The binder covers a surface of Corynebacterium molybdenum cofactor guanylyltransferase made up of a helical face, its neighboring loops and an exposed strand near the C-terminus. It is a 78-residue minibinder that meets this surface with a helix and a three-stranded sheet.

Target sequence: MPGTESFATPDTDFRCDAIVLAGGESRRMGADKAQVRIGEHTMIDLCLAELQTQPTVGRVVVVTPKDLSVPPSVCVTCESPPYGGPVAGIEAGLASLQATDADARSFSTENDFVFVTAVDAPFTSRLLEALWHKWQQIDLEVETTSQSTGVVVVDGEPLCALWRKGELARALQRLPSTRNVSVRRLIREASATPIQLTSAKQHWCAQDYDTPADVAQLRARLLGDVAAE

Starting binder: SEEEREREQLELMEEVNREARRLLRELGDSEEAKERIREFMRSKGIDVSEVRVAFYNGYLYVFFEFNEDPLIVIVKKQ

Folding the sequences together gives this model.
């Protein structure tokens, strides 16, 4: 049989934008989570550096009411008024992405994805490969099932999720208010497909660092350079 | 022993720091520098598929695993 020229090859050209929730204070640490220090670096520094290693990640929006020091290539936004909770933050992050979409959008919506994560779990972007693998399985099965999915999420980790951008927008619109709403409630407005973490490495990638003991553990794994004279 | 493992781990991190600093000085924040760092990590027996390198905010970050422990070495750009 000669080649089937109408089929797009499913390959590694997956791309997504990212929304990083970096607002809120940790009651357990009594401080702004994004600015918790790990040597000479902050939690947001680790998160953004990690995201930068992901070739599949395009634009990054950090959502925070604070004045964070981030590279100029990273957008910063906040829900208005500030402190609206995580779903209001996600809504603000999406709005920021959509505002820049108007400049030069001409691509298929099939690859319009948004990774949603939080600063206190700075290594979750390493799970993008697993999240995307699940999306590929779903897309291949869509012709044989009546079910569709709007978000693939790490089970038990609502802020480690790969959303189809249009489905995120629709889920937000279904909420009477986005303020003081849990991410789990937002996920219930979409068809969610969970993935399970199956290895110690994957569990490490999803770990959040919410307590001084957690932060001390992270510090022990880091060797930071001090300025040489 | 646990103390021996910790010492090995720190020694490796210091080697990575020195080599990454040398390569950053010689090659700048280039794709070649990243590739040379990956080659060095391979020579140390590190699974290169687990090595991730970023230039971020004036620093070079090397993320890797050693004996299943995730480690991070950060080098300031001179």
């Amino acid at each position: 049989m000669p080649g089937t020229e109408s089929f797009a090859t499913p390959d590694t050209d997956f791309r997504c934008d990212a929304i990083v929730l970096a607002g809120g204070e940790s009651r357990r640490m009594g401080a702004d989570k994004a600015q918790v220090r790990i040597g000479e670096h902050t939690m947001i520094d680790l998160c953004l550096a990690e995201l930068q290693t992901q070739p599949t990640v395009g634009r990054v929006v950090v959502v925070t009411p604070k004045d964070l020091s981030v590279p100029p290539s990273v957008c910063v936004t906040c829900e208005s008024p500030p402190y609206g909770g995580p779903v209001a933050g996600i809504e603000a992050g999406l709005a920021s992405l959509q505002a820049t979409d108007a400049d030069a959008r001409s691509f298929s919506t099939e690859n319009d994805f948004v990774f949603v994560t939080a600063v206190d779990a700075p290594f979750t972007s390493r799970l993008l490969e697993a999240l995307w693998h699940k999306w590929q399985q779903i897309d291949l099965e869509v012709e044989t099932t009546s079910q569709s999915t709007g978000v693939v999420v790490v089970d038990g980790e609502p802020l480690c999720a790969l959303w189809r951008k249009g489905e995120l927008a629709r889920a937000l619109q279904r909420l009477p208010s986005t303020r003081n709403v849990s991410v789990r409630r937002l996920i219930r407005e979409a068809s969610a497909t969970p993935i399970q973490l199956t290895s110690a490495k994957q569990h490490w990638c999803a770990q959040d660092y919410d307590t001084p003991a957690d932060v001390a553990q992270l510090r022990a794994r880091l060797l930071g350079d001090v300025a040489a004279e | 022993s646990e103390e021996e493992r910790e010492r090995e781990q720190l020694e490796l991190m210091e080697e990575v720091n020195r080599e990454a600093r040398r390569l950053l000085r010689e090659l700048g924040d280039s794709e070649e520098a990243k590739e040379r760092i990956r080659e060095f990590m391979r020579s140390k027996g590190i699974d290169v598929s687990e090595v991730r390198v970023a230039f971020y905010n004036g620093y070079l970050y090397v993320f890797f695993e050693f004996n299943e422990d995730p480690l991070i070495v950060i080098v300031k750009k001179q």

All structures and effects on binding described here are computed, and none has been tested experimentally. Each round makes substitutions in the running best, initially the starting binder, and is compared with it.

Round 1 makes L27Y + K76R, which is predicted to keep binding about steady. Binder position 27, in the first helix, has no lasting contact with the target as either leucine or tyrosine. In a loop, binder K76 makes a backbone hydrogen bond to target D225 and rests against target A227, whereas arginine simply lies against D225. The exchange appears to cost little, and neither substitution is kept.

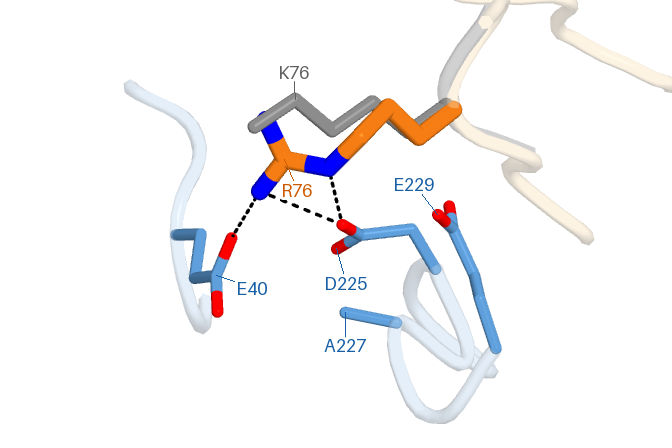
K76R is shown near target E40, D225, A227 and E229, with the old side chain gray, the new one orange and target residues blue. Throughout, dashed lines are the polar contacts of just the one model drawn; the text follows the consensus of the predictions, so the two can differ.

In round 2, our model estimates that Y59Q greatly diminishes binding. On the binder's second strand, Y59 leans on target H41, while glutamine finds no steady partner. The binder also shifts, and although its Y61 now packs against H41, it loses the salt bridge from its R21 to target D225 and the backbone pairing of its I74 with target L223. The aromatic ring may help seat the whole sheet, and Y59 stays.

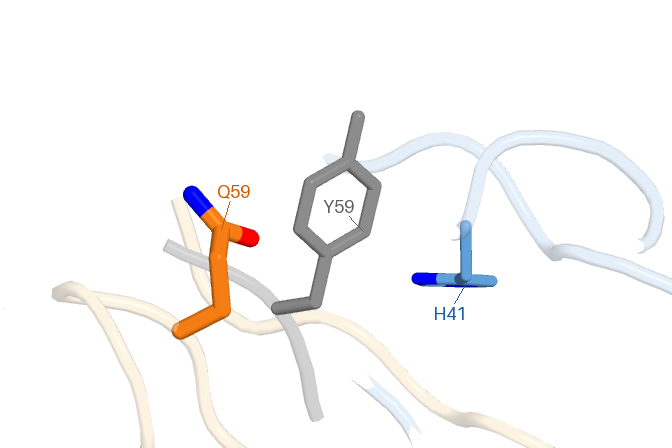
Y59Q is shown beside target H41.

Should round 3's F63L + L71M be adopted, the target is expected to be held more weakly. Binder F63, on the second strand, spans target A49, E50 and T53, but the smaller leucine reaches only E50. Binder position 71, on the third strand, touches target R221 either way. Reduced coverage of the target helix is the likelier cause, though the two effects are not separated. Both substitutions are dropped.

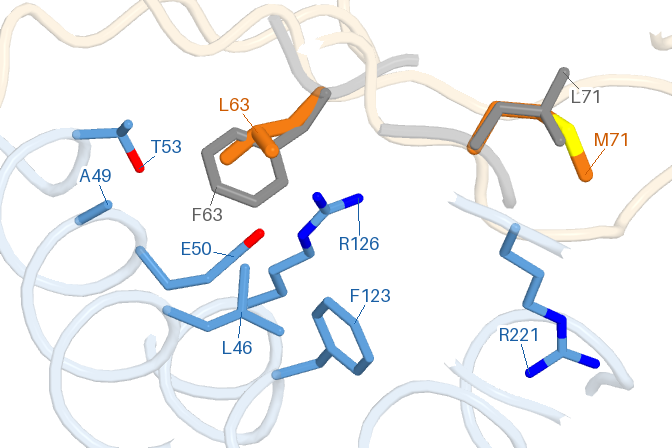
F63L + L71M is shown with target A49, E50, T53, F123 and R221.

Predicted binding after Y59V + F63H, in round 4, is far worse than that of the running best. Valine still touches target H41, as tyrosine does. Histidine leaves the phenylalanine's patch on target A49, E50 and T53, instead hydrogen bonding to target R126 and lying against it and W204. A smaller, more polar ring may suit that patch poorly, but losing binder Y59 could matter too, given round 2. The pair is discarded.

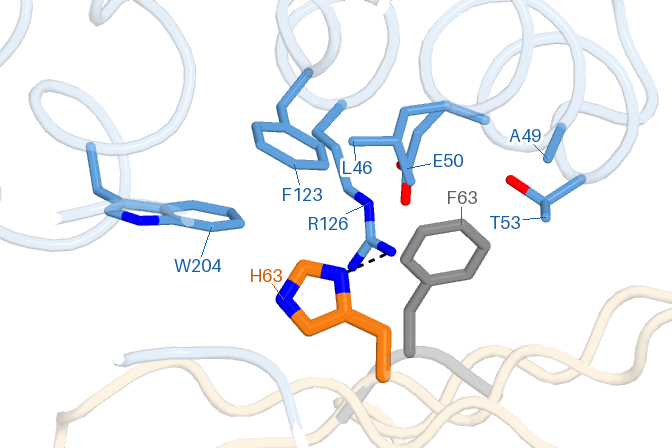
F63H is shown among target A49, E50, T53, R126 and W204.

After E14N + I72L in round 5, the binder shows a large modeled loss in affinity. Its helix position 14 only grazes target L223 before and after. On the third strand, binder I72 pairs its backbone with target R221 and L223 while its side chain meets target F123 and L222. Leucine retains all of this except the contact with F123. The side chains are isomers, so shape may matter here as well as hydrophobicity, although E14N cannot be cleared. Neither is retained.

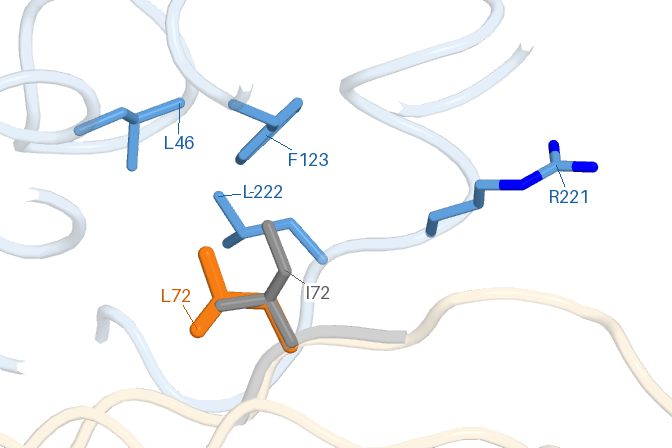
I72L is shown with target L46, F123, R221 and L222.

In round 6, E14I keeps predicted binding roughly steady. Like glutamate, isoleucine on this part of the binder helix only brushes target L223. A hydrophobic side chain generally pays off when it becomes buried, and this one seems too peripheral. The starting binder remains the running best.

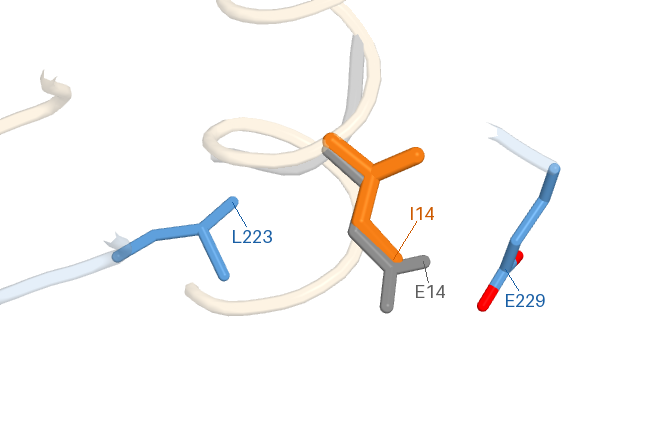
E14I is shown near target L223 and E229.

For round 7, our model estimates that Y56I + L71F sharply diminishes binding. Binder Y56, on the first strand, lies across target D45, L48, A49 and P71. Isoleucine keeps the nonpolar partners but loses D45, while binder position 71 still rests on target R221. New contacts from binder A54 and N57 do not make up the difference. Tyrosine's reach may be what is missing, though the bulkier F71 could contribute. Both are set aside.

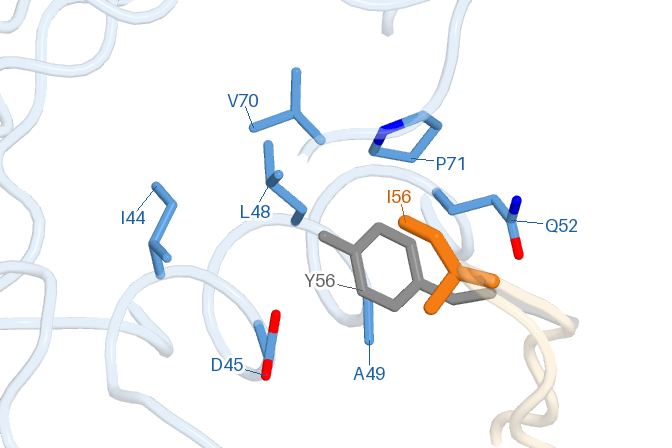
Y56I is shown with target D45, L48, A49, Q52 and P71.

Should N17Q be adopted in round 8, the target is predicted to be held more tightly. In the binder helix, N17 sits against target L223. Glutamine preserves that contact and adds a hydrogen bond to the backbone of target G224, plausibly because its extra methylene brings the amide within reach of the strand. N17Q is carried forward in the new running best.

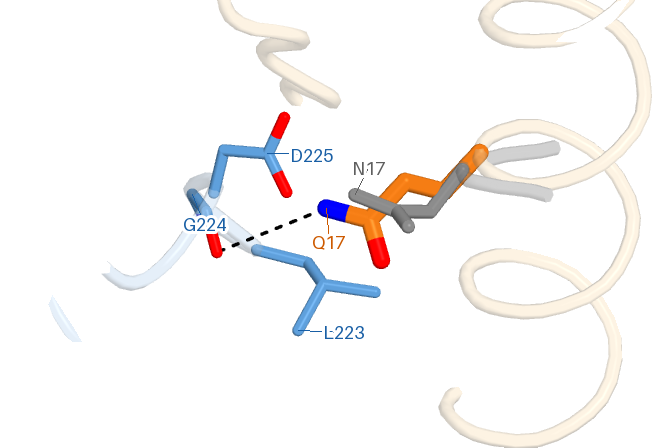
N17Q is shown beside target L223, G224 and D225.

Computed binding after round 9's R52Q + V75G is far worse than that of the running best. Binder R52, on the first strand, hydrogen bonds to target T53 and lies against it and R126, despite the latter's like charge. Binder V75, on the third strand, scarcely meets target D225. The variant cannot be placed reliably on the target, so there are no new contacts to interpret. Lost arginine contacts or a strand loosened by glycine could each be responsible, and neither substitution is kept.

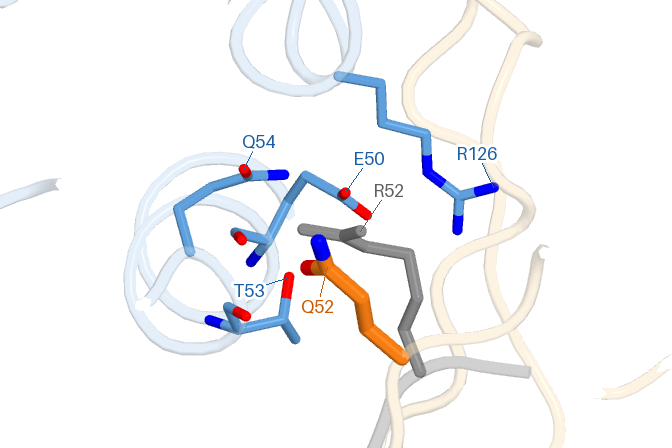
R52Q is shown with the variant laid onto the earlier design's pose, near target E50, T53, Q54 and R126.

After Q9W + A54N in round 10, predicted affinity is about level with the running best. In the binder helix, tryptophan reaches target A220 and R221, where glutamine has no stable contact. On the first strand, asparagine replaces alanine's glancing contacts with hydrogen bonds to target Q52 and the A49 backbone, plus packing on T53. However, binder R52 loses a hydrogen bond to target T53, and binder E50 stops packing against target K201. Gains and losses may cancel, and the pair is not adopted.

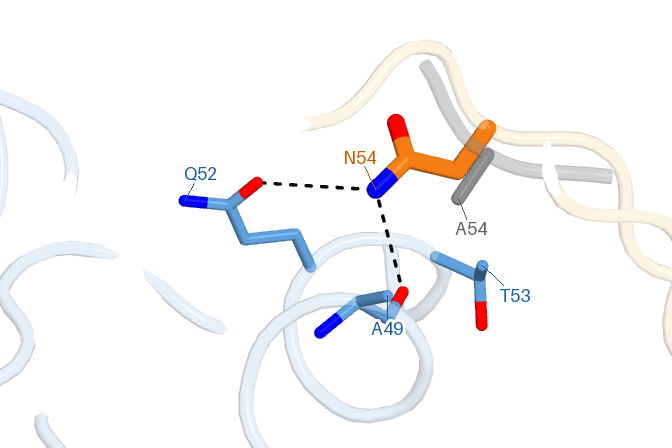
A54N is shown with target A49, Q52 and T53.

In round 11, E50T leaves modeled binding about where it is. This binder loop position gives up its packing and salt bridge with target K201 and gains a backbone hydrogen bond to target R126. Surface salt bridges often contribute little because water competes for both charges, which may explain the tolerance. The binder keeps E50.

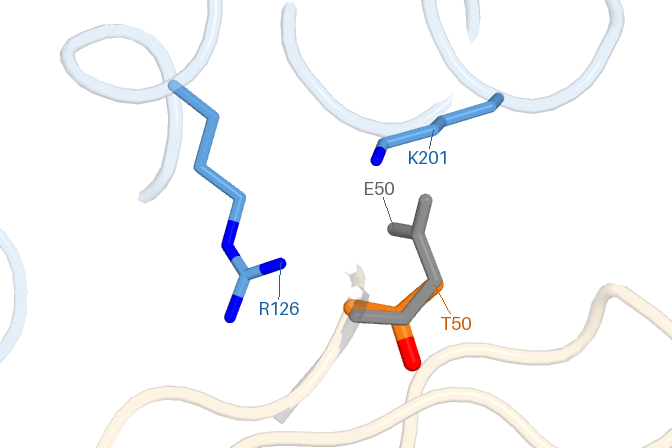
E50T is shown near target R126 and K201.

Our model estimates that I74R, in round 12, severely diminishes binding. On the binder's third strand, I74 nestles against target H41 and L222 and pairs its backbone with target L223 and D225. Arginine hydrogen bonds to target H41 and the E40 backbone, but loses the L222 contact and the D225 pairing. New polar bonds appear to be a poor trade for a compact hydrophobic side chain that supports strand pairing. I74 stays.

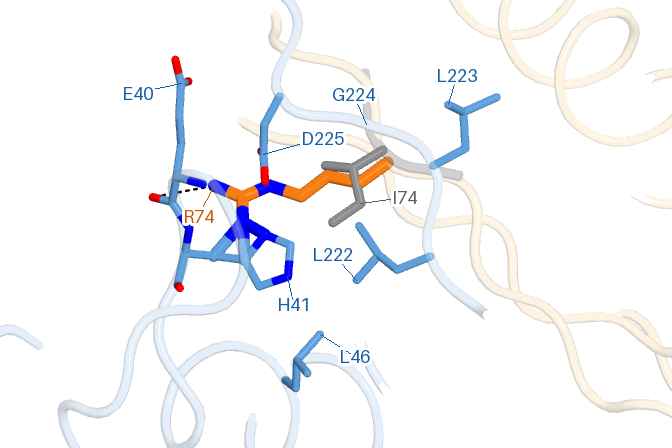
I74R is shown among target E40, H41, L222, L223 and D225.

Should round 13's V48L + Y56E be adopted, the target is expected to be held much more weakly. Binder loop position 48 has no persistent target contact in either form. Binder Y56 here hydrogen bonds to target D45 and covers D45, L48, A49 and P71, whereas glutamate touches only target A49 and Q52. Removing the ring and bringing a negative charge toward D45 probably explains the loss, although V48L might affect the binder's own fold. Both are dropped.

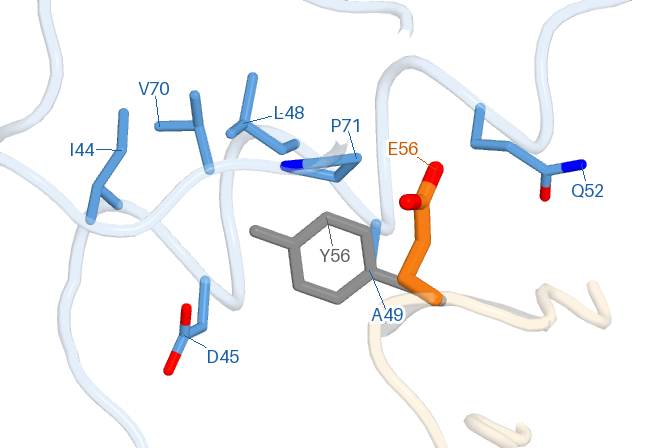
Y56E is shown with target D45, L48, A49, Q52 and P71.

Predicted binding after K76R alone, in round 14, is on par with that of the running best. The loop arginine keeps lysine's backbone hydrogen bond and packing with target D225 and adds a salt bridge to target E40. Binder D69 also forms one with target R221. As in round 11, such charge pairs seem to count for little, and K76 remains.

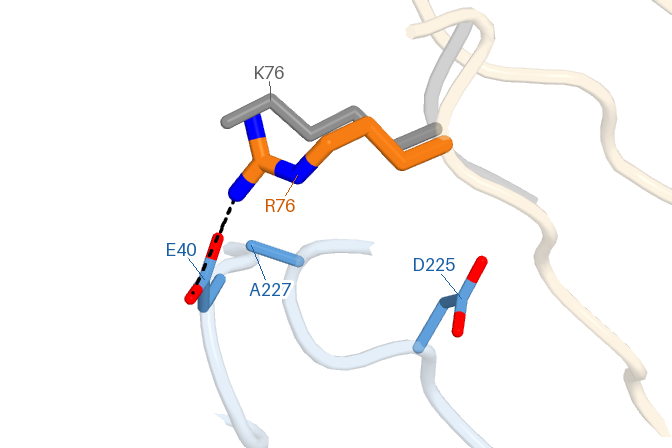
K76R is shown near target E40, D225 and A227.

After V53L + N57K in round 15, the binder shows a predicted gain in affinity. Its first-strand position 53 only skims target T53 with either side chain. In the following loop, N57 hardly reaches target D45 and S69, but lysine forms a salt bridge with D45, hydrogen bonds to the side chain and backbone of S69, and lies along S69 and P71. This combination of charge, hydrogen bonding and packing is the likely source of the gain, though N57K is not tested alone. Both substitutions join the running best.

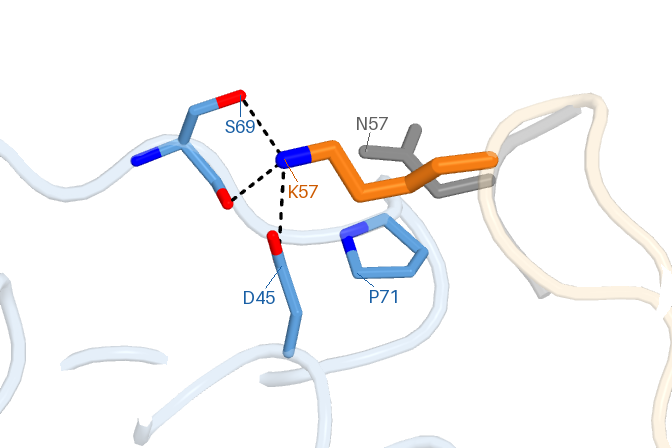
N57K is shown with target D45, S69 and P71.

In round 16, L53R lowers predicted binding steeply. Arginine, like leucine, makes only marginal contact with target T53, so local contacts do not explain the result. The binder shifts, gaining a salt bridge from its E65 to target R126 but losing the one from its R21 to target D225, along with some packing. A charge here may disturb the binder's own structure, and L53 stays.

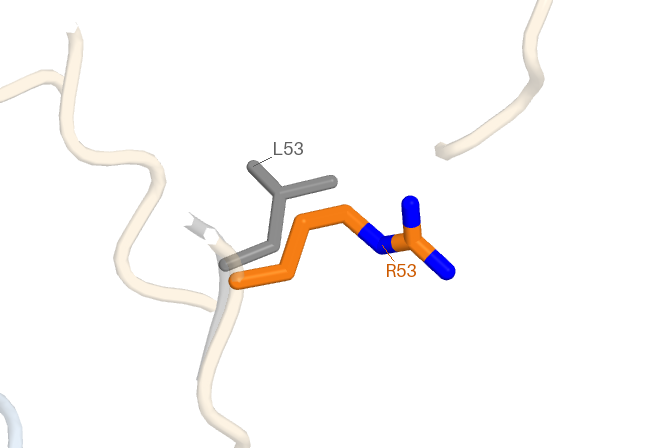
L53R is shown with no target residue close enough to be drawn.

For round 17, our model estimates that F63K greatly diminishes binding. In the running best, binder F63 contacts target A49, E50, T53 and F123. Lysine keeps only target E50, forming a salt bridge with it, and brings its positive charge close to target R126. This single substitution suggests that a charge pair cannot replace the ring's broad packing, particularly with a like charge nearby. It is rejected.

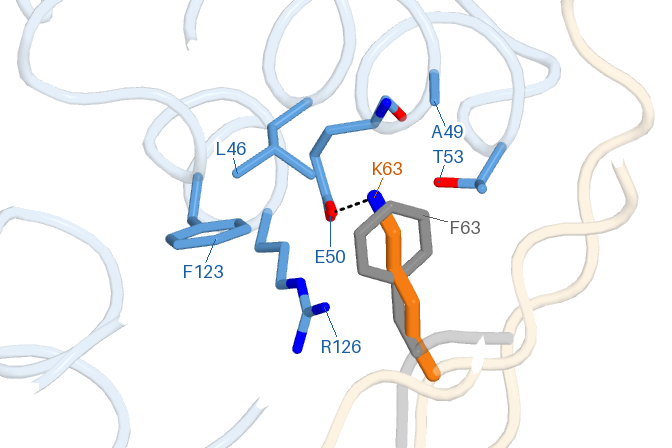
F63K is shown among target A49, E50, T53, F123 and R126.

Should K57D + F63M be adopted in round 18, the target is predicted to be held more weakly. Aspartate gives up the binder lysine's contacts with target D45, S69 and P71 and sets a negative charge beside D45. Methionine, though hydrophobic, retains only target E50 among the phenylalanine's partners. Either change could account for the decline, and neither is kept.

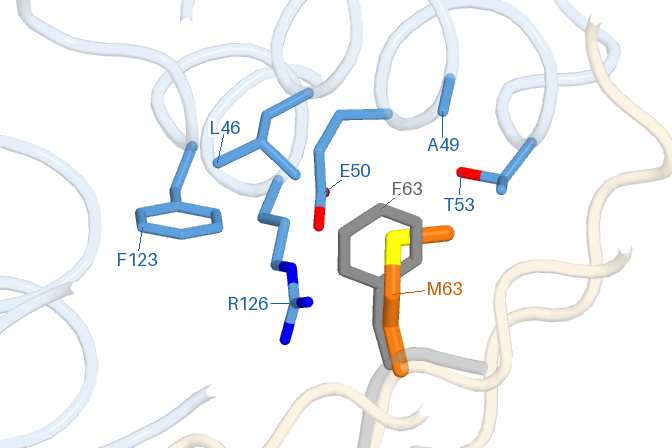
F63M is shown with target A49, E50, T53, F123 and R126.

The best design overall carries N17Q + V53L + N57K. It is predicted to bind far better than the starting binder, and its interface is modeled with confidence.

Final binder: SEEEREREQLELMEEVQREARRLLRELGDSEEAKERIREFMRSKGIDVSEVRLAFYKGYLYVFFEFNEDPLIVIVKKQ

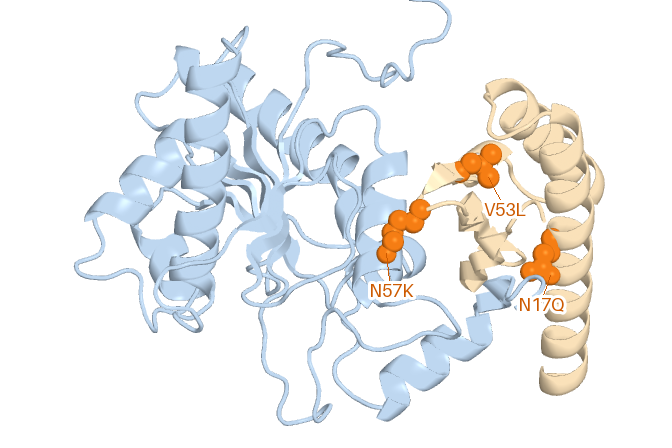
The whole final complex is shown with the target pale blue, the binder pale orange and the side chains that differ from the start as orange spheres.

Against this target, the predictions favor a binder whose third strand pairs with the backbone of target R221, L223 and D225. Isoleucine suits binder positions 72 and 74, where it packs against target L222 and reaches F123 and H41, respectively. Aromatic rings appear to carry much of the remaining interface: binder Y56 over target D45, L48, A49 and P71, binder Y59 on target H41, and binder F63 across target A49, E50, T53 and F123.

Around that center, the predictions favor glutamine at binder position 17, although its hydrogen bond to target G224 does not persist in the final model. They also favor lysine at binder position 57, facing target D45 and S69, together with leucine at binder position 53. Binder R52 and V75 are safest left in place, since changing them together leaves no reliable binding arrangement.

The predictions disfavor smaller or charged replacements for the aromatic rings, arginine at binder positions 53 and 74, and probably leucine at 72 or an acidic residue facing target D45. They give little reward for the substitutions that add peripheral contacts at binder positions 9, 54 and 76, so preserving the central packing and strand pairing comes first.